Side-chain replacements in a minibinder against a Corallococcus ester cyclase

The target was an ester cyclase from Corallococcus, possibly one domain of the full protein, and the binder was a 78-residue miniprotein.

Target sequence: MRTRVWWAVLGLVGMTGCAAVSPAERAQRVSADNKERARLFTEEVYNQKRLDRIAEYVAADYVDRSEDAPTQLRGPEVVRTQAQAGFELFPDLRFELLHVLAEDDWVMVRWRAVGTDAQGPTDDDGRPRAVTLQGDSLYRLRDGRFVESWDLTDRLSPLLQRGYKVVPPTP

Starting binder: MPYKSAKELLKEFEDVLKENISPEDREKAGFPGLDYLAELVKAEESGDEAEINRLRNLISMYVVPHDGKYYYVIPDPN

Co-folded model of the target and the binder:
Amino acid sequence: MRTRVWWAVLGLVGMTGCAAVSPAERAQRVSADNKERARLFTEEVYNQKRLDRIAEYVAADYVDRSEDAPTQLRGPEVVRTQAQAGFELFPDLRFELLHVLAEDDWVMVRWRAVGTDAQGPTDDDGRPRAVTLQGDSLYRLRDGRFVESWDLTDRLSPLLQRGYKVVPPTP
Amino acid sequence: MPYKSAKELLKEFEDVLKENISPEDREKAGFPGLDYLAELVKAEESGDEAEINRLRNLISMYVVPHDGKYYYVIPDPN
């Protein structure tokens, strides 16, 4: 008949409210969320070719800050045209994320992609050449969407794999 | 490509191909970089920003700006 007293005591111990999430725990949650956004973006948009999903990951005011960015456009359309060009060159392009690092609103991704050159010279057997691309992408996020990026891609290796050469400028 | 127009790049690319690829090999090979540059000339004239952006992404595989110069990517005949 004393079981009820014990349960009442245990019940009181369990009634304290949850403490607020600490600043350190909040920063870890933001970093983990941003990493997951980068992984989901790569998988849905590039690997699954869900170009209709770009705006879920890319902010309306997004800017490509890369040194040699080919456009001054803003927002999801920048990413759409980049992805479309990539798939036009390499229709079977598939990405693997090798490393994903995050701190605050930044994510750094080292990636590798493989595909087949649909446009270039064939190999000695008359078949399309395989290509491997590698690079880094630095993203800044706001509310789970990319607002800025800096991309650096190894451009020489795929050029040689595709059977091309670089001609220097003529004086 | 802030330094030269698509028309200027097209002419230069044509000259580079003539200097580096034999007439026989030029007849056998496609040159996507030239084709994309010709399309870019049209897109720039019409002001189609989405098409300009698409074509500049494609052309970047064939025309590389560096240090105020342009490097052209062409098939290696050997």

The site on the target comprised a helical face around Thr81 to Leu89, a loop bearing Gln119, and the stretch from Arg155 to Thr170. The binder's fourth helix lay against the helical face, and its second strand paired with target Lys165 and Val167. All structures and binding outcomes here were computed by a predictive model, and none was measured. Each mutant was made from, and compared with, the best design so far, called the parent sequence.

1. Glu49Arg, Arg54Gln and Tyr62Phe, all in the fourth helix, made predicted binding weaker. Position 49 only grazed the target. Gln54 gave up arginine's salt bridge to target Glu88, while Phe62 still touched target Leu89 and Tyr164 but lacked the hydroxyl that had hydrogen-bonded to Gln119 and Arg162. Either polar loss could have been responsible.

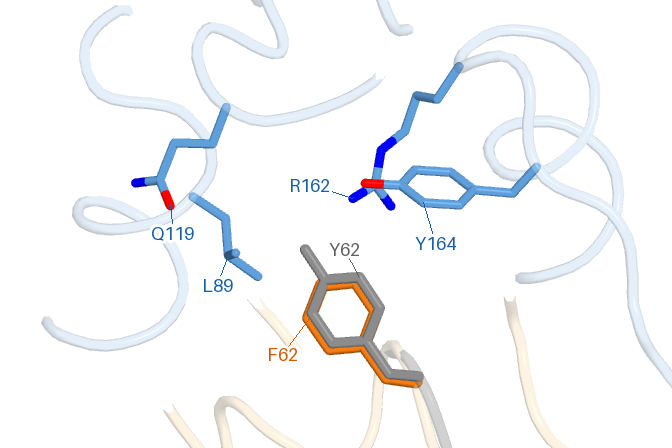
Tyr62Phe near target Leu89, Gln119, Arg162 and Tyr164, with the old side chain gray, the new one orange and target residues blue. In every panel, a dashed line is a polar contact in that particular model; the text follows the consensus of the predictions, so the two can differ.

2. The modelled interface after Val64Ile and Tyr70Pro was plausibly more stable. In the first strand, the longer Ile64 reached target Arg155, where valine had made no lasting contact. Position 70, in the second strand, only brushed target Pro169 before and after. Added packing or a stiffer backbone may have helped, and both replacements entered the parent sequence.

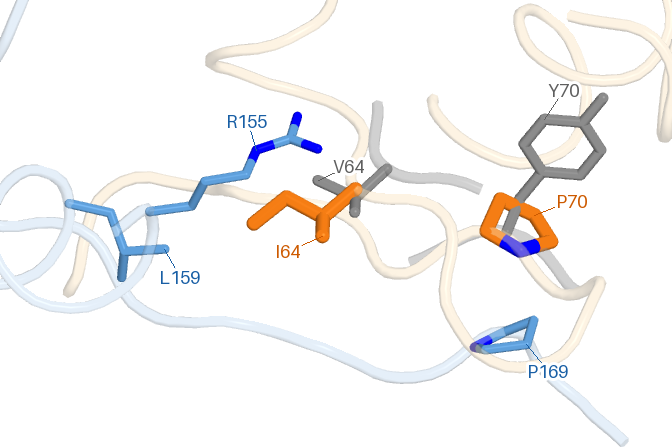
Val64Ile and Tyr70Pro with target Arg155, Leu159 and Pro169.

3. Should Val73Leu and Pro75Arg be adopted, the model indicated, the target would be held far more weakly. Both second-strand positions had rested on target Tyr164, and both left it. Leu73 kept target Leu159 and picked up Val166, while Arg75 met Pro121. Binder Pro32 and Tyr36 also stopped packing against target Gln119, suggesting that the larger side chains disturbed the fit more widely.

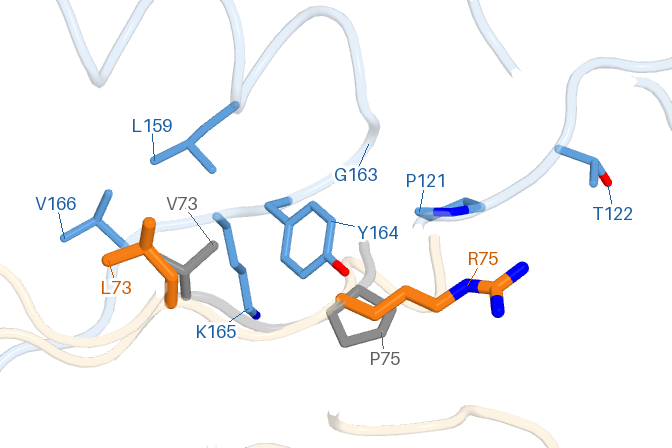
Pro75Arg and Val73Leu with target Pro121, Leu159, Tyr164 and Val166.

4. Met61Gln and Asp76Asn in the binder were expected to leave affinity about intact. Gln61, in the fourth helix, retained target Leu89 but lost Phe90. Asn76, in the loop after the second strand, kept aspartate's contacts, including a backbone hydrogen bond to target Gly163 that needs no particular side chain. The parent sequence was retained.

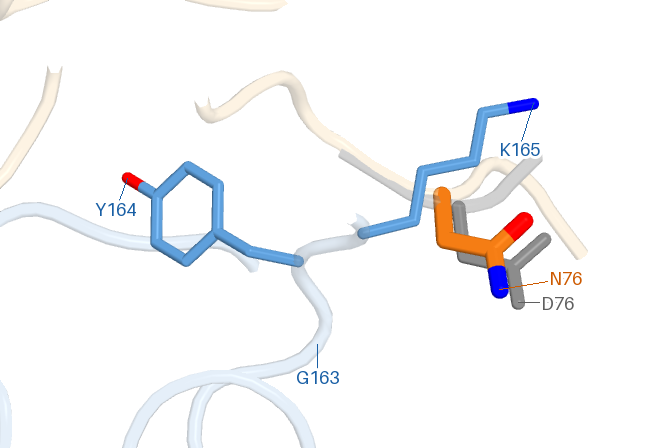
Asp76Asn beside target Gly163, Tyr164 and Lys165.

5. Versus the parent sequence, the Val73Leu and Pro75Met mutant was probably a much weaker binder, as modelled. Both positions still touched target Tyr164, and Met75 added Pro121, but binder Tyr62 lost its hydrogen bond to target Gln119 and Tyr36 its packing there. Hydrophobic character alone seemed insufficient. Leu73 was shared with mutant 3, so its effect could not be separated from the loss of proline.

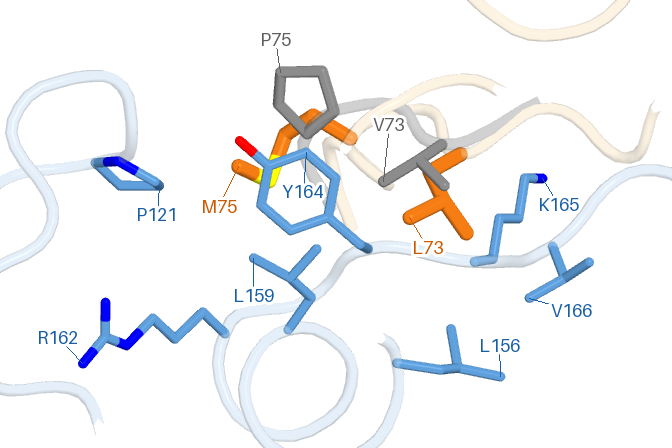
Val73Leu and Pro75Met with target Pro121, Leu159 and Tyr164.

6. Val41Ile, His66Glu and Asp76Asn made computed binding weaker. Position 41 in the third helix and position 66 in the first strand had no persistent target contact, and Asn76 again preserved those of aspartate. Binder Ile64 slipped off target Arg155 while Asn20 regained target Val167. These small shifts did not clearly explain the result.

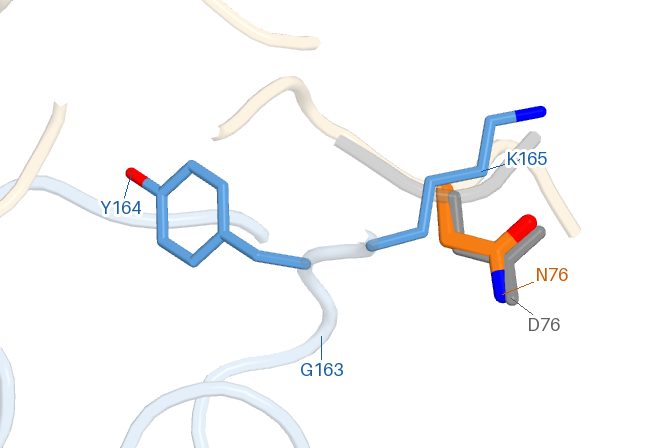
Asp76Asn with target Gly163, Tyr164 and Lys165.

7. After Ile21Met, Gly30Lys and Met61Gln, the predicted interface was plausibly more stable. Loop positions 21 and 30 stayed clear of the target, and Gln61 again kept target Leu89 without Phe90. No new contact accounted for the gain, which may have arisen within the binder's own fold. All three replacements were carried forward.

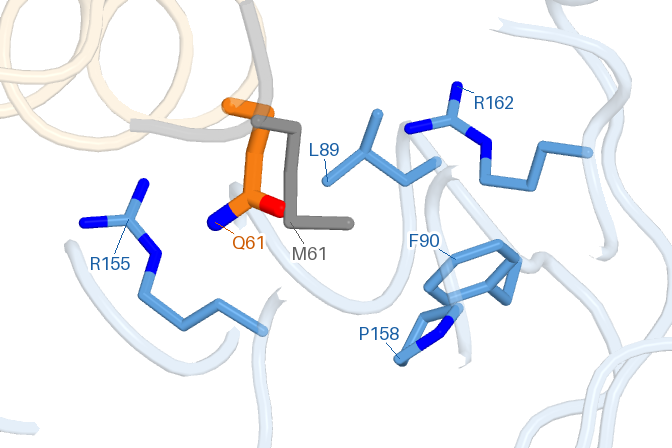
Met61Gln near target Leu89, Phe90 and Arg162.

8. With Glu49Ser, Tyr62Trp and Val73Gln adopted, the target was predicted to be held far more weakly. Ser49 remained peripheral. Trp62 still packed against target Leu89 and Tyr164, but traded the hydrogen bonds to Gln119 and Arg162 for one to Tyr164. Gln73 put a polar amide against target Leu159 and Tyr164, a likely poor match for the surface valine had covered.

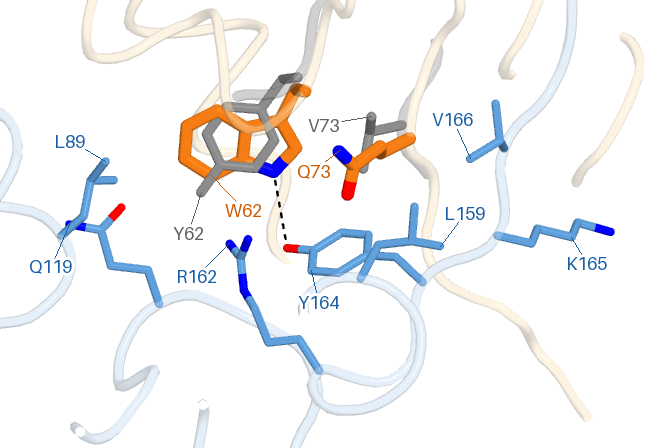
Tyr62Trp and Val73Gln with target Leu89, Gln119, Leu159, Arg162 and Tyr164.

9. Pro75Tyr and Asp76Leu were expected to lower affinity sharply. Tyr75 extended beyond target Tyr164 to Pro121 and Gly163 and hydrogen-bonded to Arg129. However, Leu76 lost the backbone bond to target Gly163, and binder Tyr62 lost its links to target Gln119, Arg162 and Tyr164. The added bulk seemed to win local contacts by displacing more useful ones.

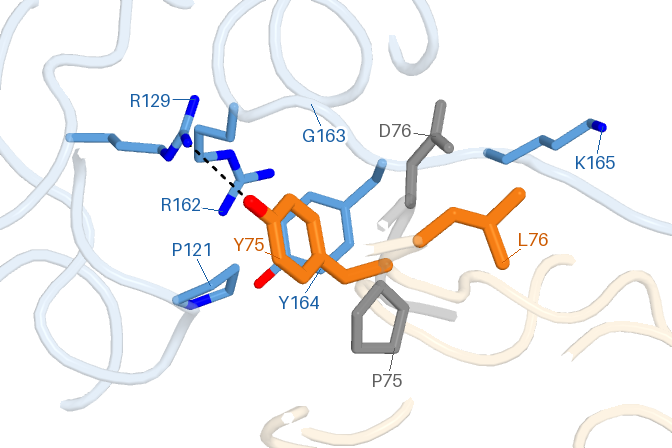
Pro75Tyr and Asp76Leu with target Pro121, Arg129, Gly163 and Tyr164.

10. Against the parent sequence, the Asp15Asn, Tyr72Phe and Pro75Asp mutant was probably a far weaker binder in the prediction. Position 15, in the first helix, only skimmed target Thr170. Phe72 kept the strand pairing with target Val167 but left Pro169. Asp75 placed a charge against target Pro121 and Tyr164, and binder Tyr62 again lost its bond to target Gln119. That loss had now accompanied methionine, tyrosine and aspartate at 75, hinting that proline maintained the local geometry.

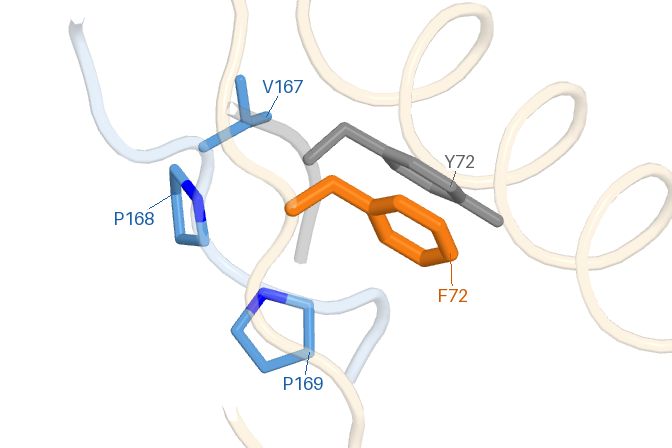
Tyr72Phe beside target Val167, Pro168 and Pro169.

11. Glu19Gln, Arg56Lys and Tyr72Trp made predicted binding essentially no different. Position 19, in the first helix, stayed at the fringe by target Thr170, and Lys56, in the fourth, settled against target Pro70. Trp72 shifted its packing from target Pro169 to Val167 while keeping the backbone bond, so a larger ring appeared tolerable. None was carried forward.

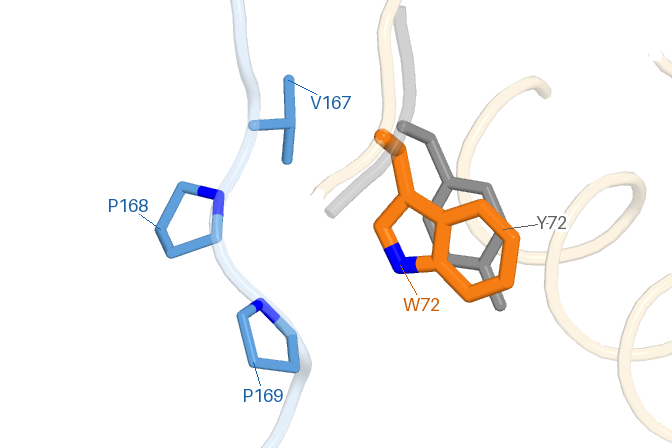
Tyr72Trp beside target Val167, Pro168 and Pro169.

12. The computed interface after Glu19Ile, Pro32Phe and Ile74Val was plausibly less stable. Ile19 remained marginal, Phe32 in the third helix touched target Gln119 as proline had, and Val74 kept its pairing with target Lys165 and its packing on Lys165 and Val167. The unchanged contacts offered no explanation, though valine presumably buried less surface.

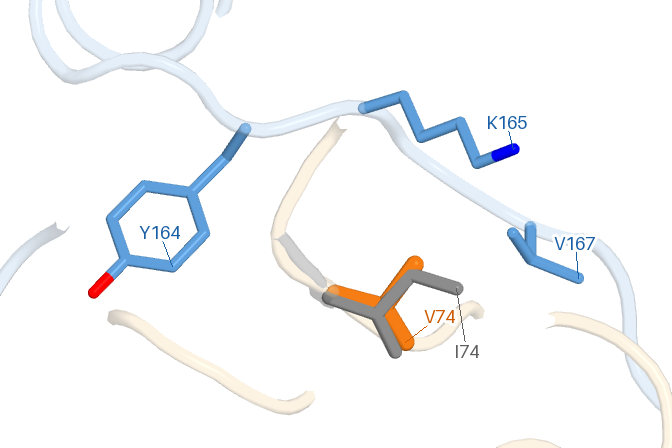
Ile74Val with target Tyr164, Lys165 and Val167.

13. Were Pro32Ala, Tyr62Phe and Ile64Val adopted, the modelled hold on the target would be weaker. Val64 still reached target Arg155, but Ala32 drew back from Gln119. Phe62 again forfeited the hydrogen bonds to target Gln119 and Arg162, and binder Tyr36 lost its own to Gln119. Together with mutant 1, this pointed to the polar network around that residue.

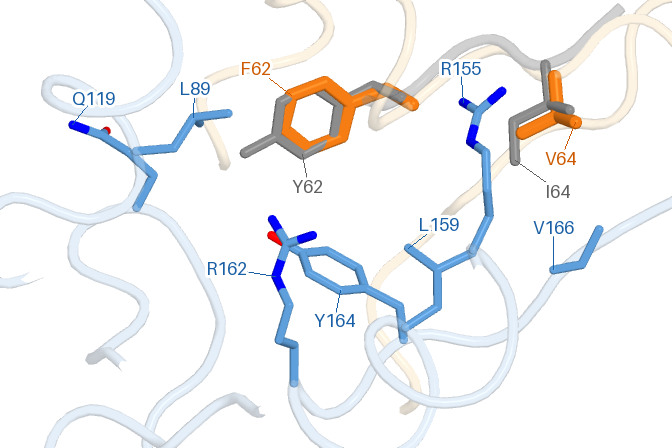
Tyr62Phe and Ile64Val with target Leu89, Gln119, Arg155, Arg162 and Tyr164.

14. Leu58Arg, Tyr62Val and Pro70Val were expected to lower affinity greatly. The model could not place this mutant reliably, so its contacts were unknown. Leu58, in the fourth helix, had lain against target Ala85 and Glu88, where a long charged side chain may have fitted badly. Valine at 62 removed both the ring and the hydroxyl, while Pro70 had been peripheral.

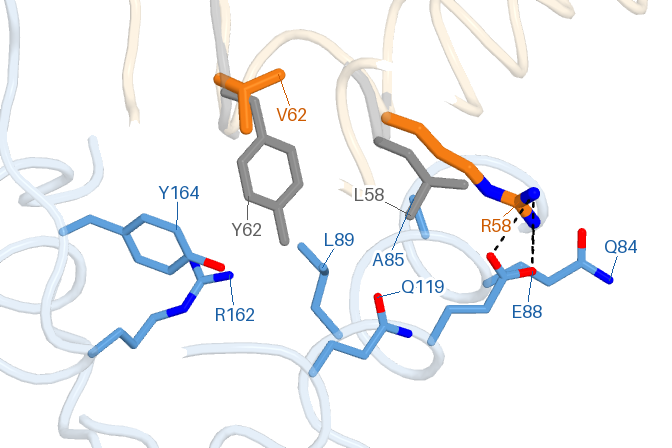
Leu58Arg and Tyr62Val with target Ala85, Glu88, Leu89, Gln119 and Tyr164.

15. Compared with the parent sequence, the Val16Gly and Leu58Val mutant was probably the weaker binder by prediction. Val16, in the first helix, had packed against target Pro169, whereas glycine merely grazed Thr170. Val58 kept target Ala85 but fell short of Glu88. Both replacements removed nonpolar surface, and both may also have weakened their helices.

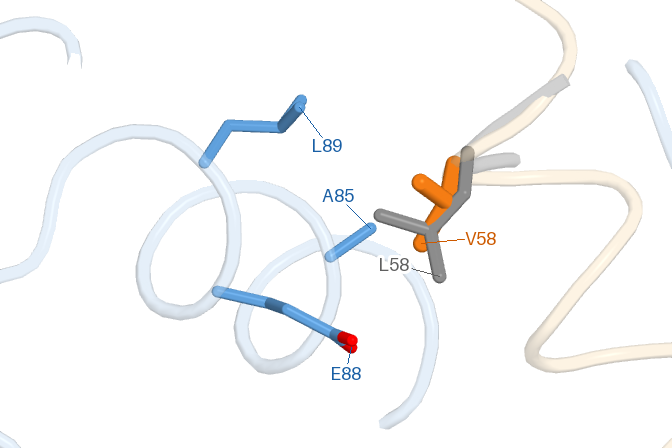
Leu58Val facing target Ala85, Glu88 and Leu89.

16. Val16Asn, Glu19Ser and Val73Asp made predicted binding much weaker, and no dependable bound arrangement emerged. Position 19 had hardly engaged the target, but the valines had covered target Pro169, Leu159 and Tyr164. Polar groups on those surfaces, especially a charge at 73, were a plausible cause.

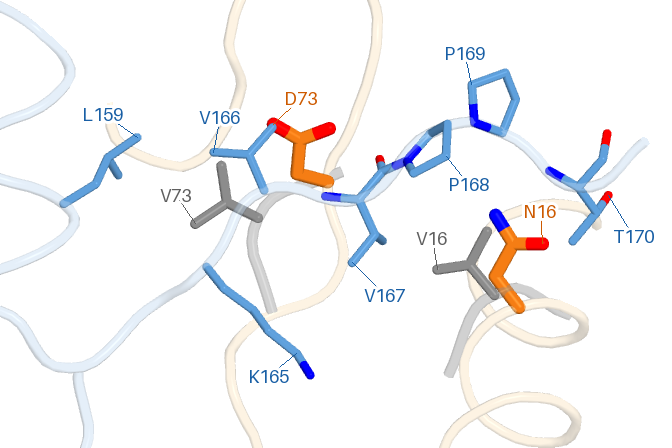
Val73Asp and Val16Asn, laid onto the earlier design's pose, with target Leu159, Val166, Val167 and Pro169.

17. Following Met1Leu, Asn57Leu and Asp76Asn, the modelled interface was plausibly more stable. Position 1 lay off the interface, and Asn76 kept its backbone bond to target Gly163 while losing touch with Tyr164. Leu57, in the fourth helix, exchanged a hydrogen bond to target Thr81 for packing across Thr81, Gln82 and Ala85. Binder Ile64 also moved from target Arg155 to Val166. The broader nonpolar coverage at 57 was a likely contributor, though not tested alone. All three replacements were kept.

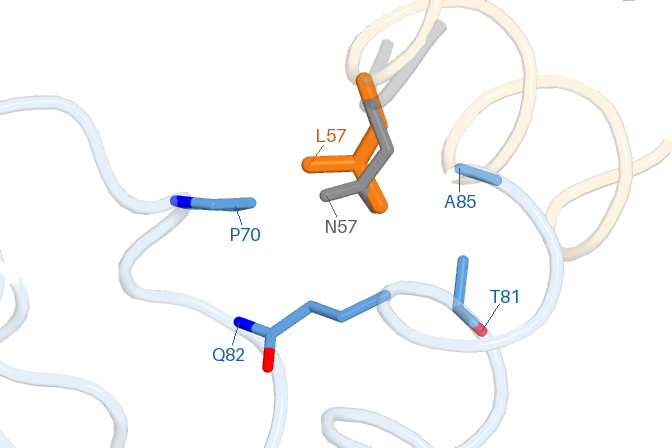
Asn57Leu against target Thr81, Gln82 and Ala85.

Mutant 17 was the best design overall, with a confidently modelled interface and far better predicted binding than the start. It carried Met1Leu, Ile21Met, Gly30Lys, Asn57Leu, Met61Gln, Val64Ile, Tyr70Pro and Asp76Asn.

Final binder: LPYKSAKELLKEFEDVLKENMSPEDREKAKFPGLDYLAELVKAEESGDEAEINRLRLLISQYVIPHDGKPYYVIPNPN

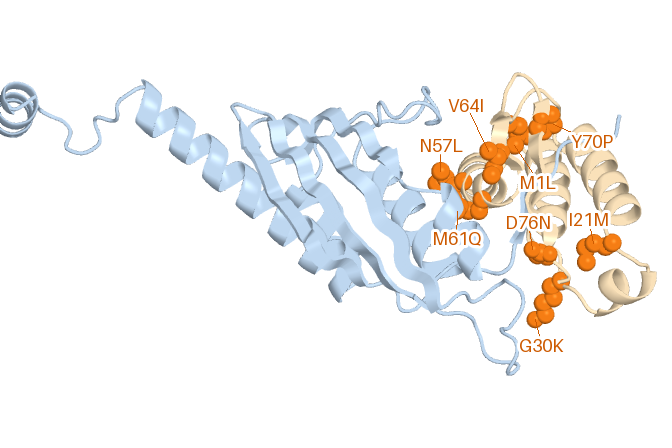
The whole final complex, with the target pale blue, the binder pale orange and side chains that differ from the start as orange spheres.

Because replacements always came in groups, the preferences at single positions remained inferences. The predictions favored a binder strand paired along the target's tail through the backbones of positions 72, 74 and 76. That strand did best with compact Val73 against target Leu159 and Tyr164, Ile74 over target Lys165 and Val167, and Pro75 on target Tyr164. Tyrosine or tryptophan served at 72, and aspartate or asparagine at 76. Nearby, binder Val16 and Ile64 supplied nonpolar cover for target Pro169 and Val166.

On the target's helical face, the predictions favored leucines at binder positions 57 and 58, with Arg54 to pair with target Glu88. Binder Tyr62 linked the two regions, its ring on target Leu89 and Tyr164 and its hydroxyl bonded to Gln119 and Arg162, while binder Pro32 and Tyr36 also held Gln119. The changes to avoid were polar or bulkier side chains at 73, replacement of Pro75 or Tyr62, and smaller or polar residues at 16 and 58. Every mutant altered at 73 or 75 was predicted to bind far more weakly, even when it gained new contacts.